Side-chain swaps in a nanobody designed against a CARD domain-containing protein

The target was a CARD domain-containing protein from Poeciliinae, possibly a single domain of it.

Target sequence: MNLVPVRPKFVEKVSEEILKRLLDDLLSDGVFNHSEIEGILQKNPIRADKARDTIDAVMNKGQRACRLMIKRLHHRDPTLSNQKKLNI

Starting nanobody, numbered sequentially rather than by an antibody scheme: EVQLVESGGGLVQPGGSLRLSCAASDYTGRIASMGWYRQAPGKGREFVAAINSRGNTNYADSVKGRFTISRDNSKNTVYLQMNSLRAEDTAVYYCAALITRSLLRTYWGQGTQVTVSS

Predicted starting complex, target first:
């Protein structure tokens, strides 16, 4: 999965603002539904835990979900997705 | 202030039907998704159904085939048609909305009581 190399920096560095914008993008893309997003937000009061839950859930959804997340993350904060060419 | 106003709750016999509605007002930005949660006495709040801005719906397994979520053309009002009601559906039903102005946030209504009792 192409998100594996992204995971450590994403969890450490993603702001709550970028994370919520990313969740909105993934909702629009159909990667997450309402209940999954609400679950991520409600279960995880700490930013890093929200980030872990988000990226792990996307990785569990398969290659298409991962490609969509990489695309959306690159748009929102390219420093967190900064890797050579899409390799998914 | 964002307001979500539920209506349509009430007392109904098993096997009966109710239709809930929820209207969002006094918001800015975009409604990304609207839906319903419910909470029975002594239990946690559980997801029931939602519809996103693209019209995609999702349902809790316990209500699939019995409940239908829909929305009006303005996309700021959602409806929950509840058919084949059971005693287990007794709960306070809360409207929930994911709304984004600059950031995505959750907003809740005050709830409407649904009681299924013979």
């Amino acid at each position: 999965m192409n998100l594996v190399p992204v995971r450590p920096k994403f969890v450490e560095k993603v702001s709550e603002e970028i994370l919520k914008r990313l969740l909105d993008d993934l909702l629009s893309d159909g990667v997450f539904n309402h209940s999954e997003i609400e679950g991520i937000l409600q279960k995880n009061p700490i930013r890093a835990d929200k980030a872990r839950d988000t990226i792990d859930a996307v990785m569990n959804k398969g290659q298409r979900a991962c490609r969509l997340m990489i695309k959306r993350l690159h748009h929102r904060d390219p420093t967190l997705s900064n890797q050579k060419k899409l390799n998914i | 202030e964002v307001q979500l106003v539920e209506s349509g709750g009430g007392l109904v016999q098993p096997g009966g039907s109710l239709r809930l509605s929820c209207a969002a007002s006094d918001y800015t930005g975009r409604i990304a998704s609207m839906g319903w949660y419910r909470q029975a006495p002594g239990k946690g709040r559980e997801f029931v159904a939602a519809i996103n801005s693209r019209g995609n719906t999702n349902y809790a397994d316990s209500v699939k085939g019995r409940f239908t979520i829909s929305r009006d053309n303005s996309k700021n009002t959602v409806y929950l048609q509840m058919n084949s009601l059971r005693a287990e559906d007794t709960a306070v039903y809360y409207c929930a909305a994911l709304i984004t102005r600059s950031l995505l946030r959750t907003y809740w209504g005050q709830g409407t009581q649904v009681t299924v009792s013979s």

All structures and outcomes here came from comparing computed predictions, and none was measured.

The first mutant, L98G in the binder's CDR3, had a lower predicted affinity than its parent sequence, the starting nanobody. L98 had rested against target H34 and I37, and with glycine there the complex could not be modelled reliably. Removing the side chain presumably left a gap over these helical residues.

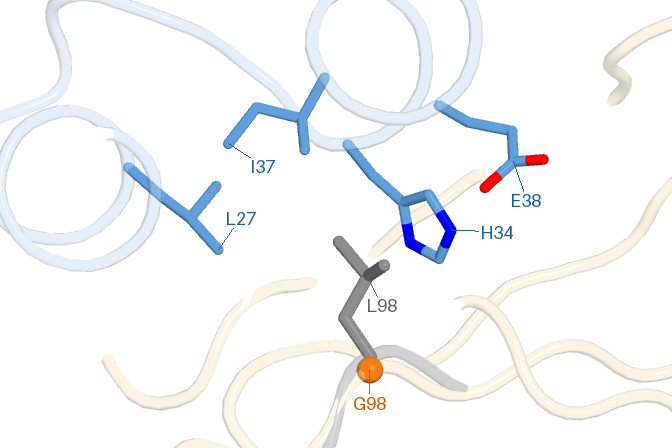
L98G overlaid on the parent's pose near target H34 and I37, with the old side chain gray, the new one orange and target residues blue. Each close-up shows one of several predicted models, with close polar atoms joined by dashes; the text counts only contacts that most of the models share.

With T100R installed in CDR3, the nanobody was predicted to be a poorer binder. T100 had only grazed target D24. An arginine might have been expected to pair with that aspartate, but no dependable binding mode emerged, perhaps because it was too long or was repelled by nearby target R21.

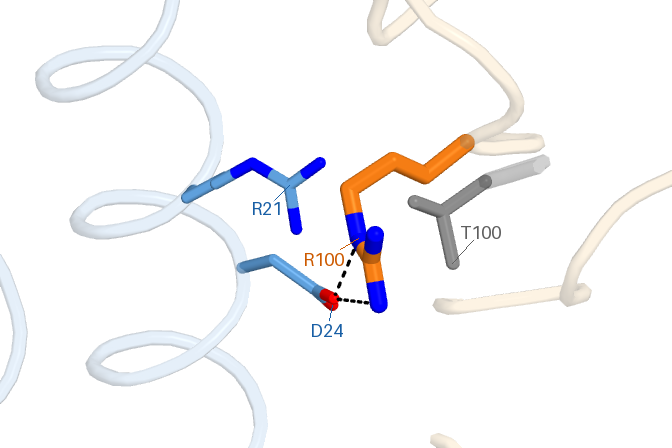
T100R beside target R21 and D24.

Under L98I, predicted affinity moved downward. Leucine's packing against target H34 and I37 gave way to an uncertain placement of the binder. Isoleucine is just as large and hydrophobic but branches closer to the backbone, which suggested that shape mattered here.

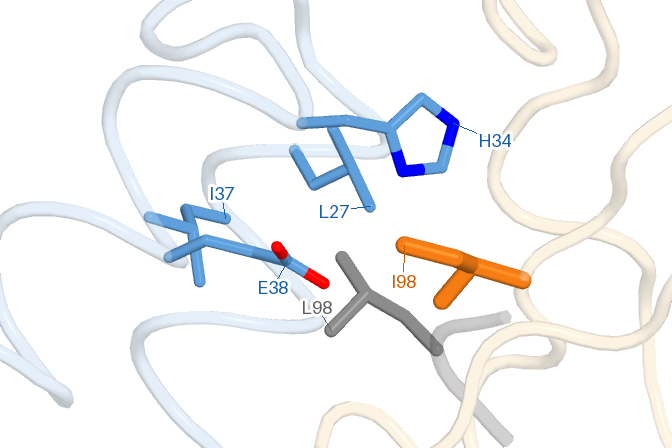
L98I with target L27, H34, I37 and E38.

In the case of A50N, in CDR2, modelled binding suffered. The alanine's methyl group had lain against target H34, and the mutant found no convincing fit. A larger, polar amide may have crowded the histidine ring.

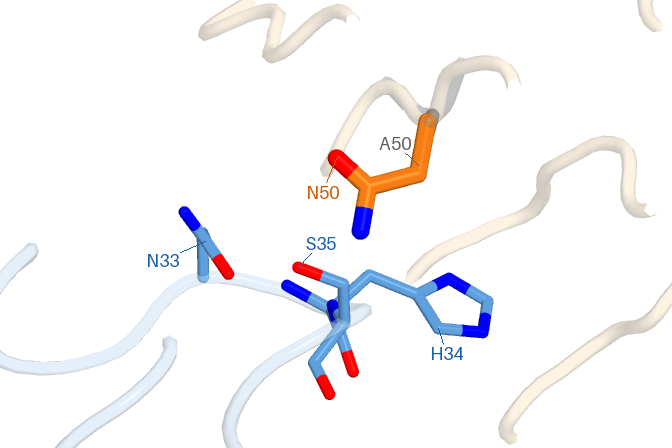
A50N superimposed on the parent's pose beside target N33, H34 and S35.

L104G, in CDR3, probably impaired binding, according to the prediction. L104 had made only glancing contact with target K20, L23, D24 and I37, yet without it the binder's position became doubtful. Even light hydrophobic cover may have been useful, or glycine may have loosened the loop.

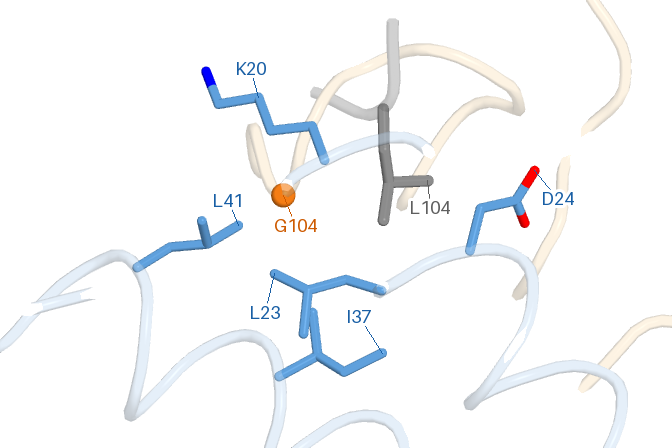
L104G laid onto the parent's pose among target K20, L23, D24 and I37.

R30L, in CDR1, was computed to be affinity-reducing. R30 had formed a salt bridge with target D24, which uncharged leucine cannot do. The mutant gave no trustworthy complex, but loss of that charge pair was the simplest explanation.

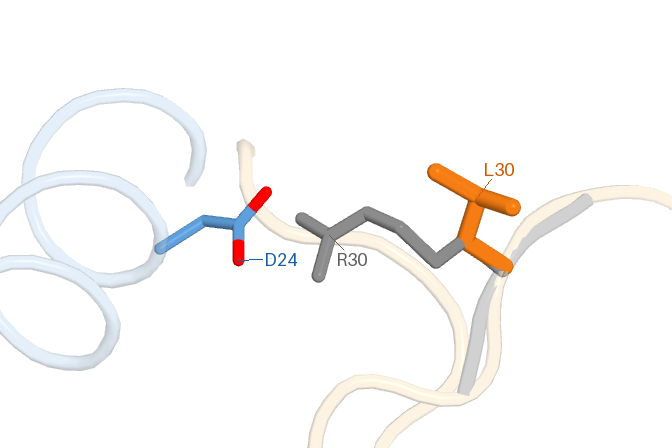
R30L overlaid on the parent's pose next to target D24.

The L104P mutant's modelled affinity seemed lower than that of the parent sequence. Leucine's light contacts around target L23 and I37 had no clear successors, since the mutant could not be placed with confidence. Proline has less reach and restricts the backbone, and either property could have been responsible.

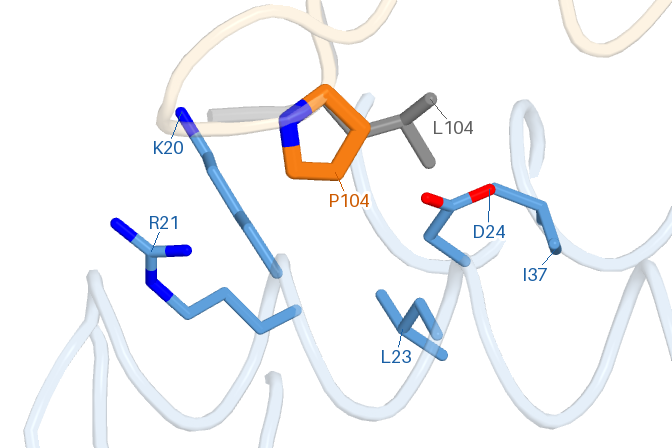
L104P on the parent's pose near target K20, L23, D24 and I37.

With S33I in CDR1, the nanobody was expected to be an inferior binder. Binder S33 had both hydrogen-bonded to target H34 and nestled against it. Isoleucine removed the hydroxyl and added bulk, plausibly the reason no reliable arrangement was found.

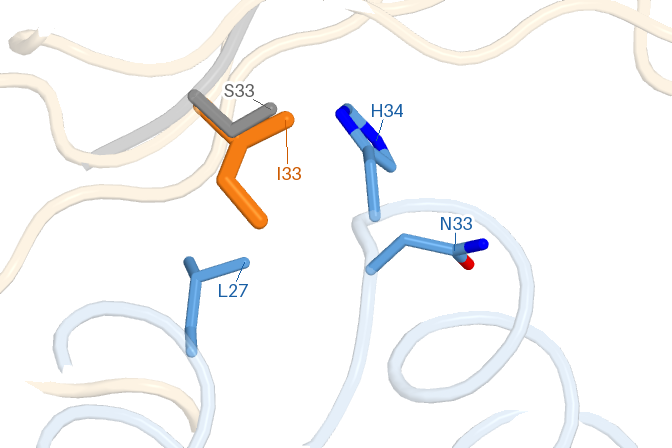
S33I superimposed on the parent's pose with target L27, N33 and H34.

Under S33V, computed affinity fell, and the binding geometry was again unresolved. Valine is smaller than isoleucine but likewise cannot replace serine's hydrogen bond to target H34. Together the two swaps pointed to a need for the hydroxyl, for small size, or for both.

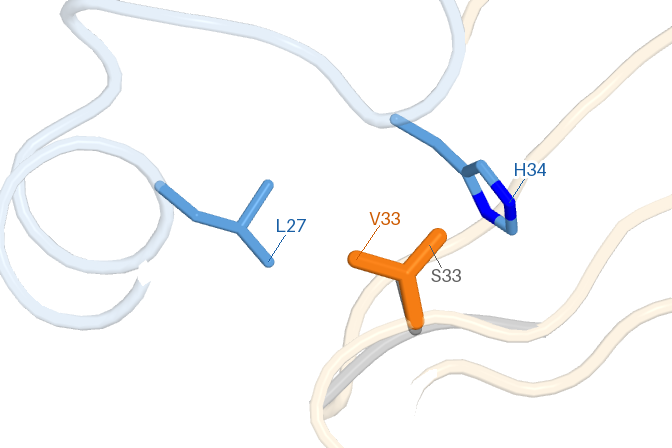
S33V laid onto the parent's pose beside target L27 and H34.

As for S102G, in CDR3, predicted binding improved. S102 had hydrogen-bonded to target R21 through its backbone, whereas G102 only brushed that residue. Meanwhile, binder T100 settled against target D24. The weaker local contact did not explain the gain, though glycine's flexibility may have let the loop sit better overall. This mutant became the parent sequence.

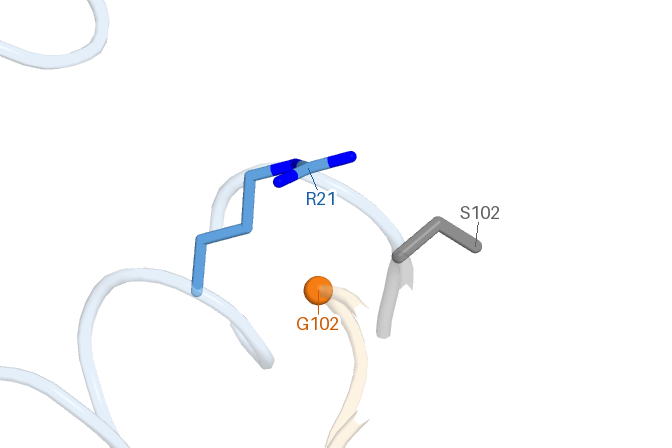
S102G next to target R21.

N52K, in CDR2, was predicted to impair binding severely. N52 had hydrogen-bonded to the backbone of target L27, and the lysine mutant had no well-defined fit. A short amide can meet a backbone group at close range, where a long, charged lysine may have had no room.

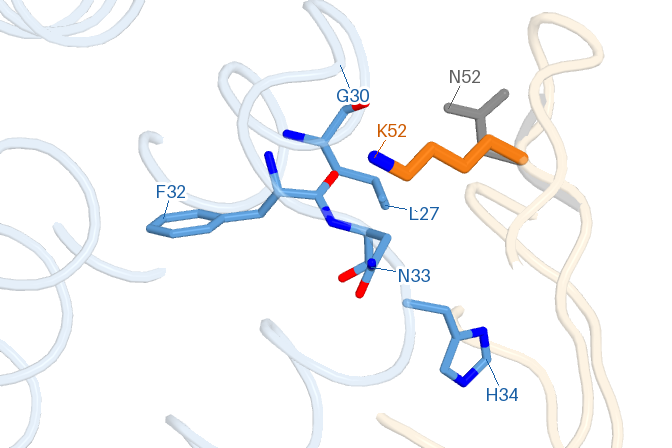
N52K overlaid on the parent's pose near target L27, G30 and F32.

T100R, now on the parent carrying S102G, was computed to be strongly affinity-reducing. Threonine had been lying against target D24, and arginine once more left the complex uncertain. Its failure in both backgrounds suggested that an opposite charge could not make up for a poor fit.

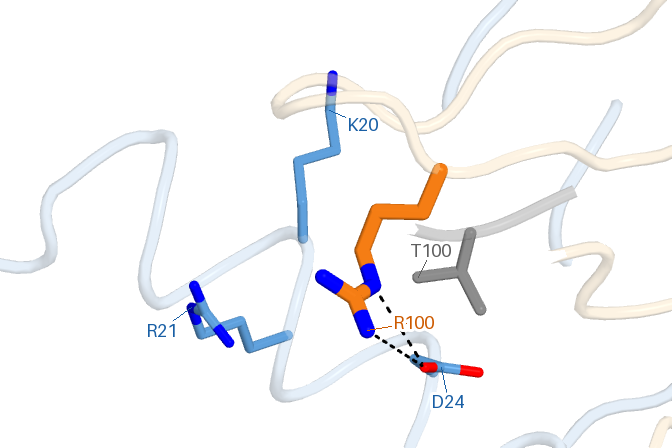
T100R with target K20, R21 and D24.

The L98T mutant's predicted affinity was far below the parent sequence's. No credible model showed what replaced leucine's contacts with target H34 and I37. Threonine is shorter, more polar and branched like isoleucine, so it probably covered that patch poorly.

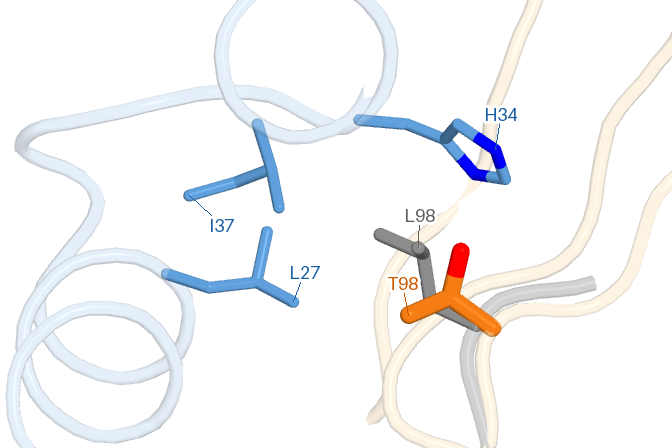
L98T on the parent's pose beside target L27, H34 and I37.

With L104Q installed, the nanobody was modelled as a much weaker binder. In this parent L104 leaned on target L23 and D24, while the mutant's placement was unreliable. Glutamine keeps similar bulk but is polar, so this result, alongside glycine and proline, implied a need for a sizeable hydrophobic side chain.

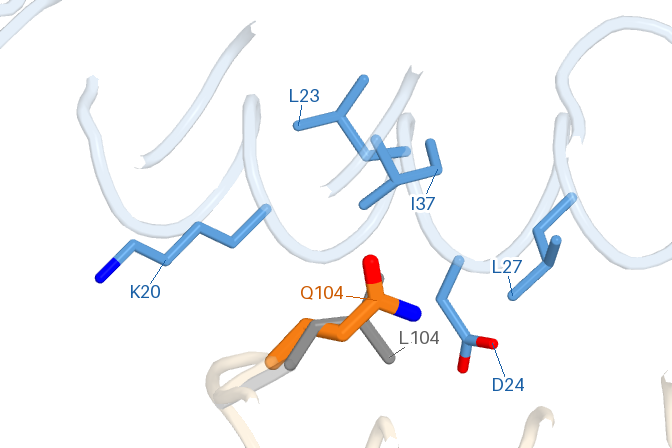
L104Q superimposed on the parent's pose among target K20, L23, D24 and I37.

Under L103G, in CDR3, predicted affinity moved sharply upward. L103 had lain against target E17, whereas G103 only skimmed target K20 and R21. Elsewhere, binder T100 gained a hydrogen bond to target D24, and binder L104 formed a backbone-to-backbone hydrogen bond with target K20, although binder N52 lost its bond to target L27. A greasy leucine was probably a poor partner for glutamate, and glycine may have let the loop draw closer to the helix. L103G joined S102G in the parent sequence.

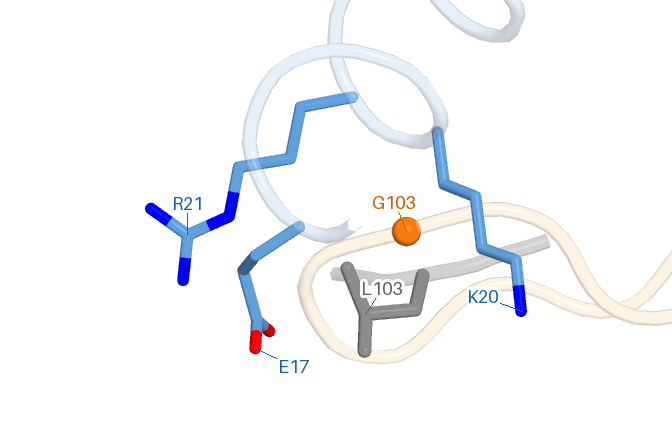
L103G with target E17, K20 and R21.

In the case of T106H, in CDR3, modelled binding improved. T106 had rested on target E38. Histidine kept that contact and also reached target H34, packing against it and hydrogen-bonding to it. Binder framework residue Y37 gained contact with target H34 and a hydrogen bond to target E38. The larger polar ring apparently spanned two residues one helical turn apart, and the swap was carried forward.

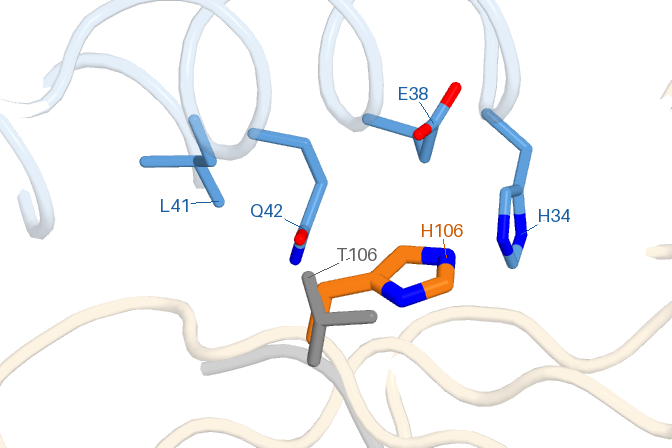
T106H beside target H34, E38, L41 and Q42.

L98R was predicted to weaken binding greatly. Leucine had still been covering target H34 and I37, and arginine yielded no dependable complex. It likely forced a long, charged group into a snug, largely nonpolar space, consistent with the other swaps here in favoring leucine's shape and chemistry.

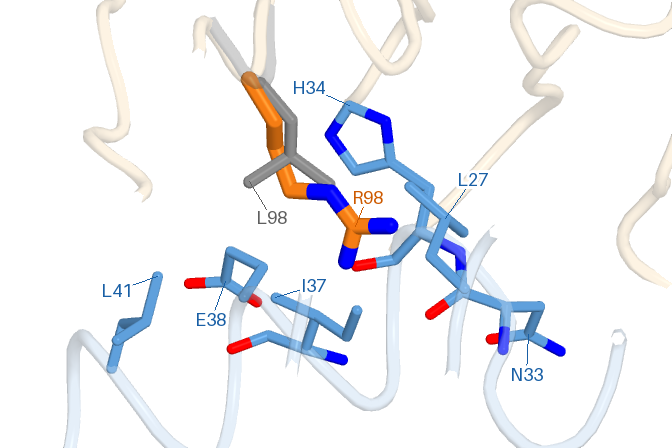
L98R laid onto the parent's pose near target H34, I37 and E38.

The best design overall was S102G/L103G/T106H, with a confidently modelled interface and far better predicted binding than the starting nanobody.

Final sequence: EVQLVESGGGLVQPGGSLRLSCAASDYTGRIASMGWYRQAPGKGREFVAAINSRGNTNYADSVKGRFTISRDNSKNTVYLQMNSLRAEDTAVYYCAALITRGGLRHYWGQGTQVTVSS

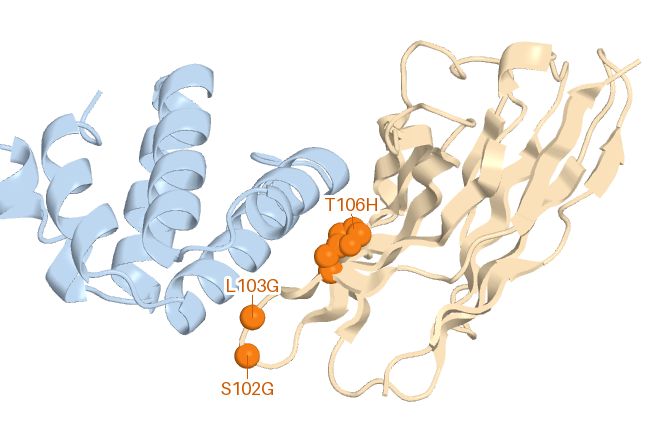
The whole final complex, with the target pale blue, the binder pale orange and the side chains changed by S102G/L103G/T106H as orange spheres.

Against this target, the predictions favored a close-fitting cluster around target H34, I37 and E38. On the binder, that meant leucine at 98, a small hydrogen-bonding serine at 33, a compact alanine at 50, and a polar ring at 106 working alongside Y37. At target D24, they favored a salt bridge from binder R30 and a short hydrogen-bonding threonine at 100, with hydrophobic binder L104 covering target L23 and I37. Binder F47, R54, N58 and W108 met target S35, S28, N33 and E38, respectively, but were never varied.

The predictions also favored glycine at binder positions 102 and 103, where the backbone seemed to matter more than side chains. In the final model, the backbones of binder G102 and L104 hydrogen-bonded to target R21 and K20, respectively. That preference for glycine did not extend to binder 98 or 104, where every replacement of leucine lowered predicted binding. The other binder changes to avoid were extra bulk at 33 or 50, loss of the positive charge at 30, and long basic side chains at 52 or 100.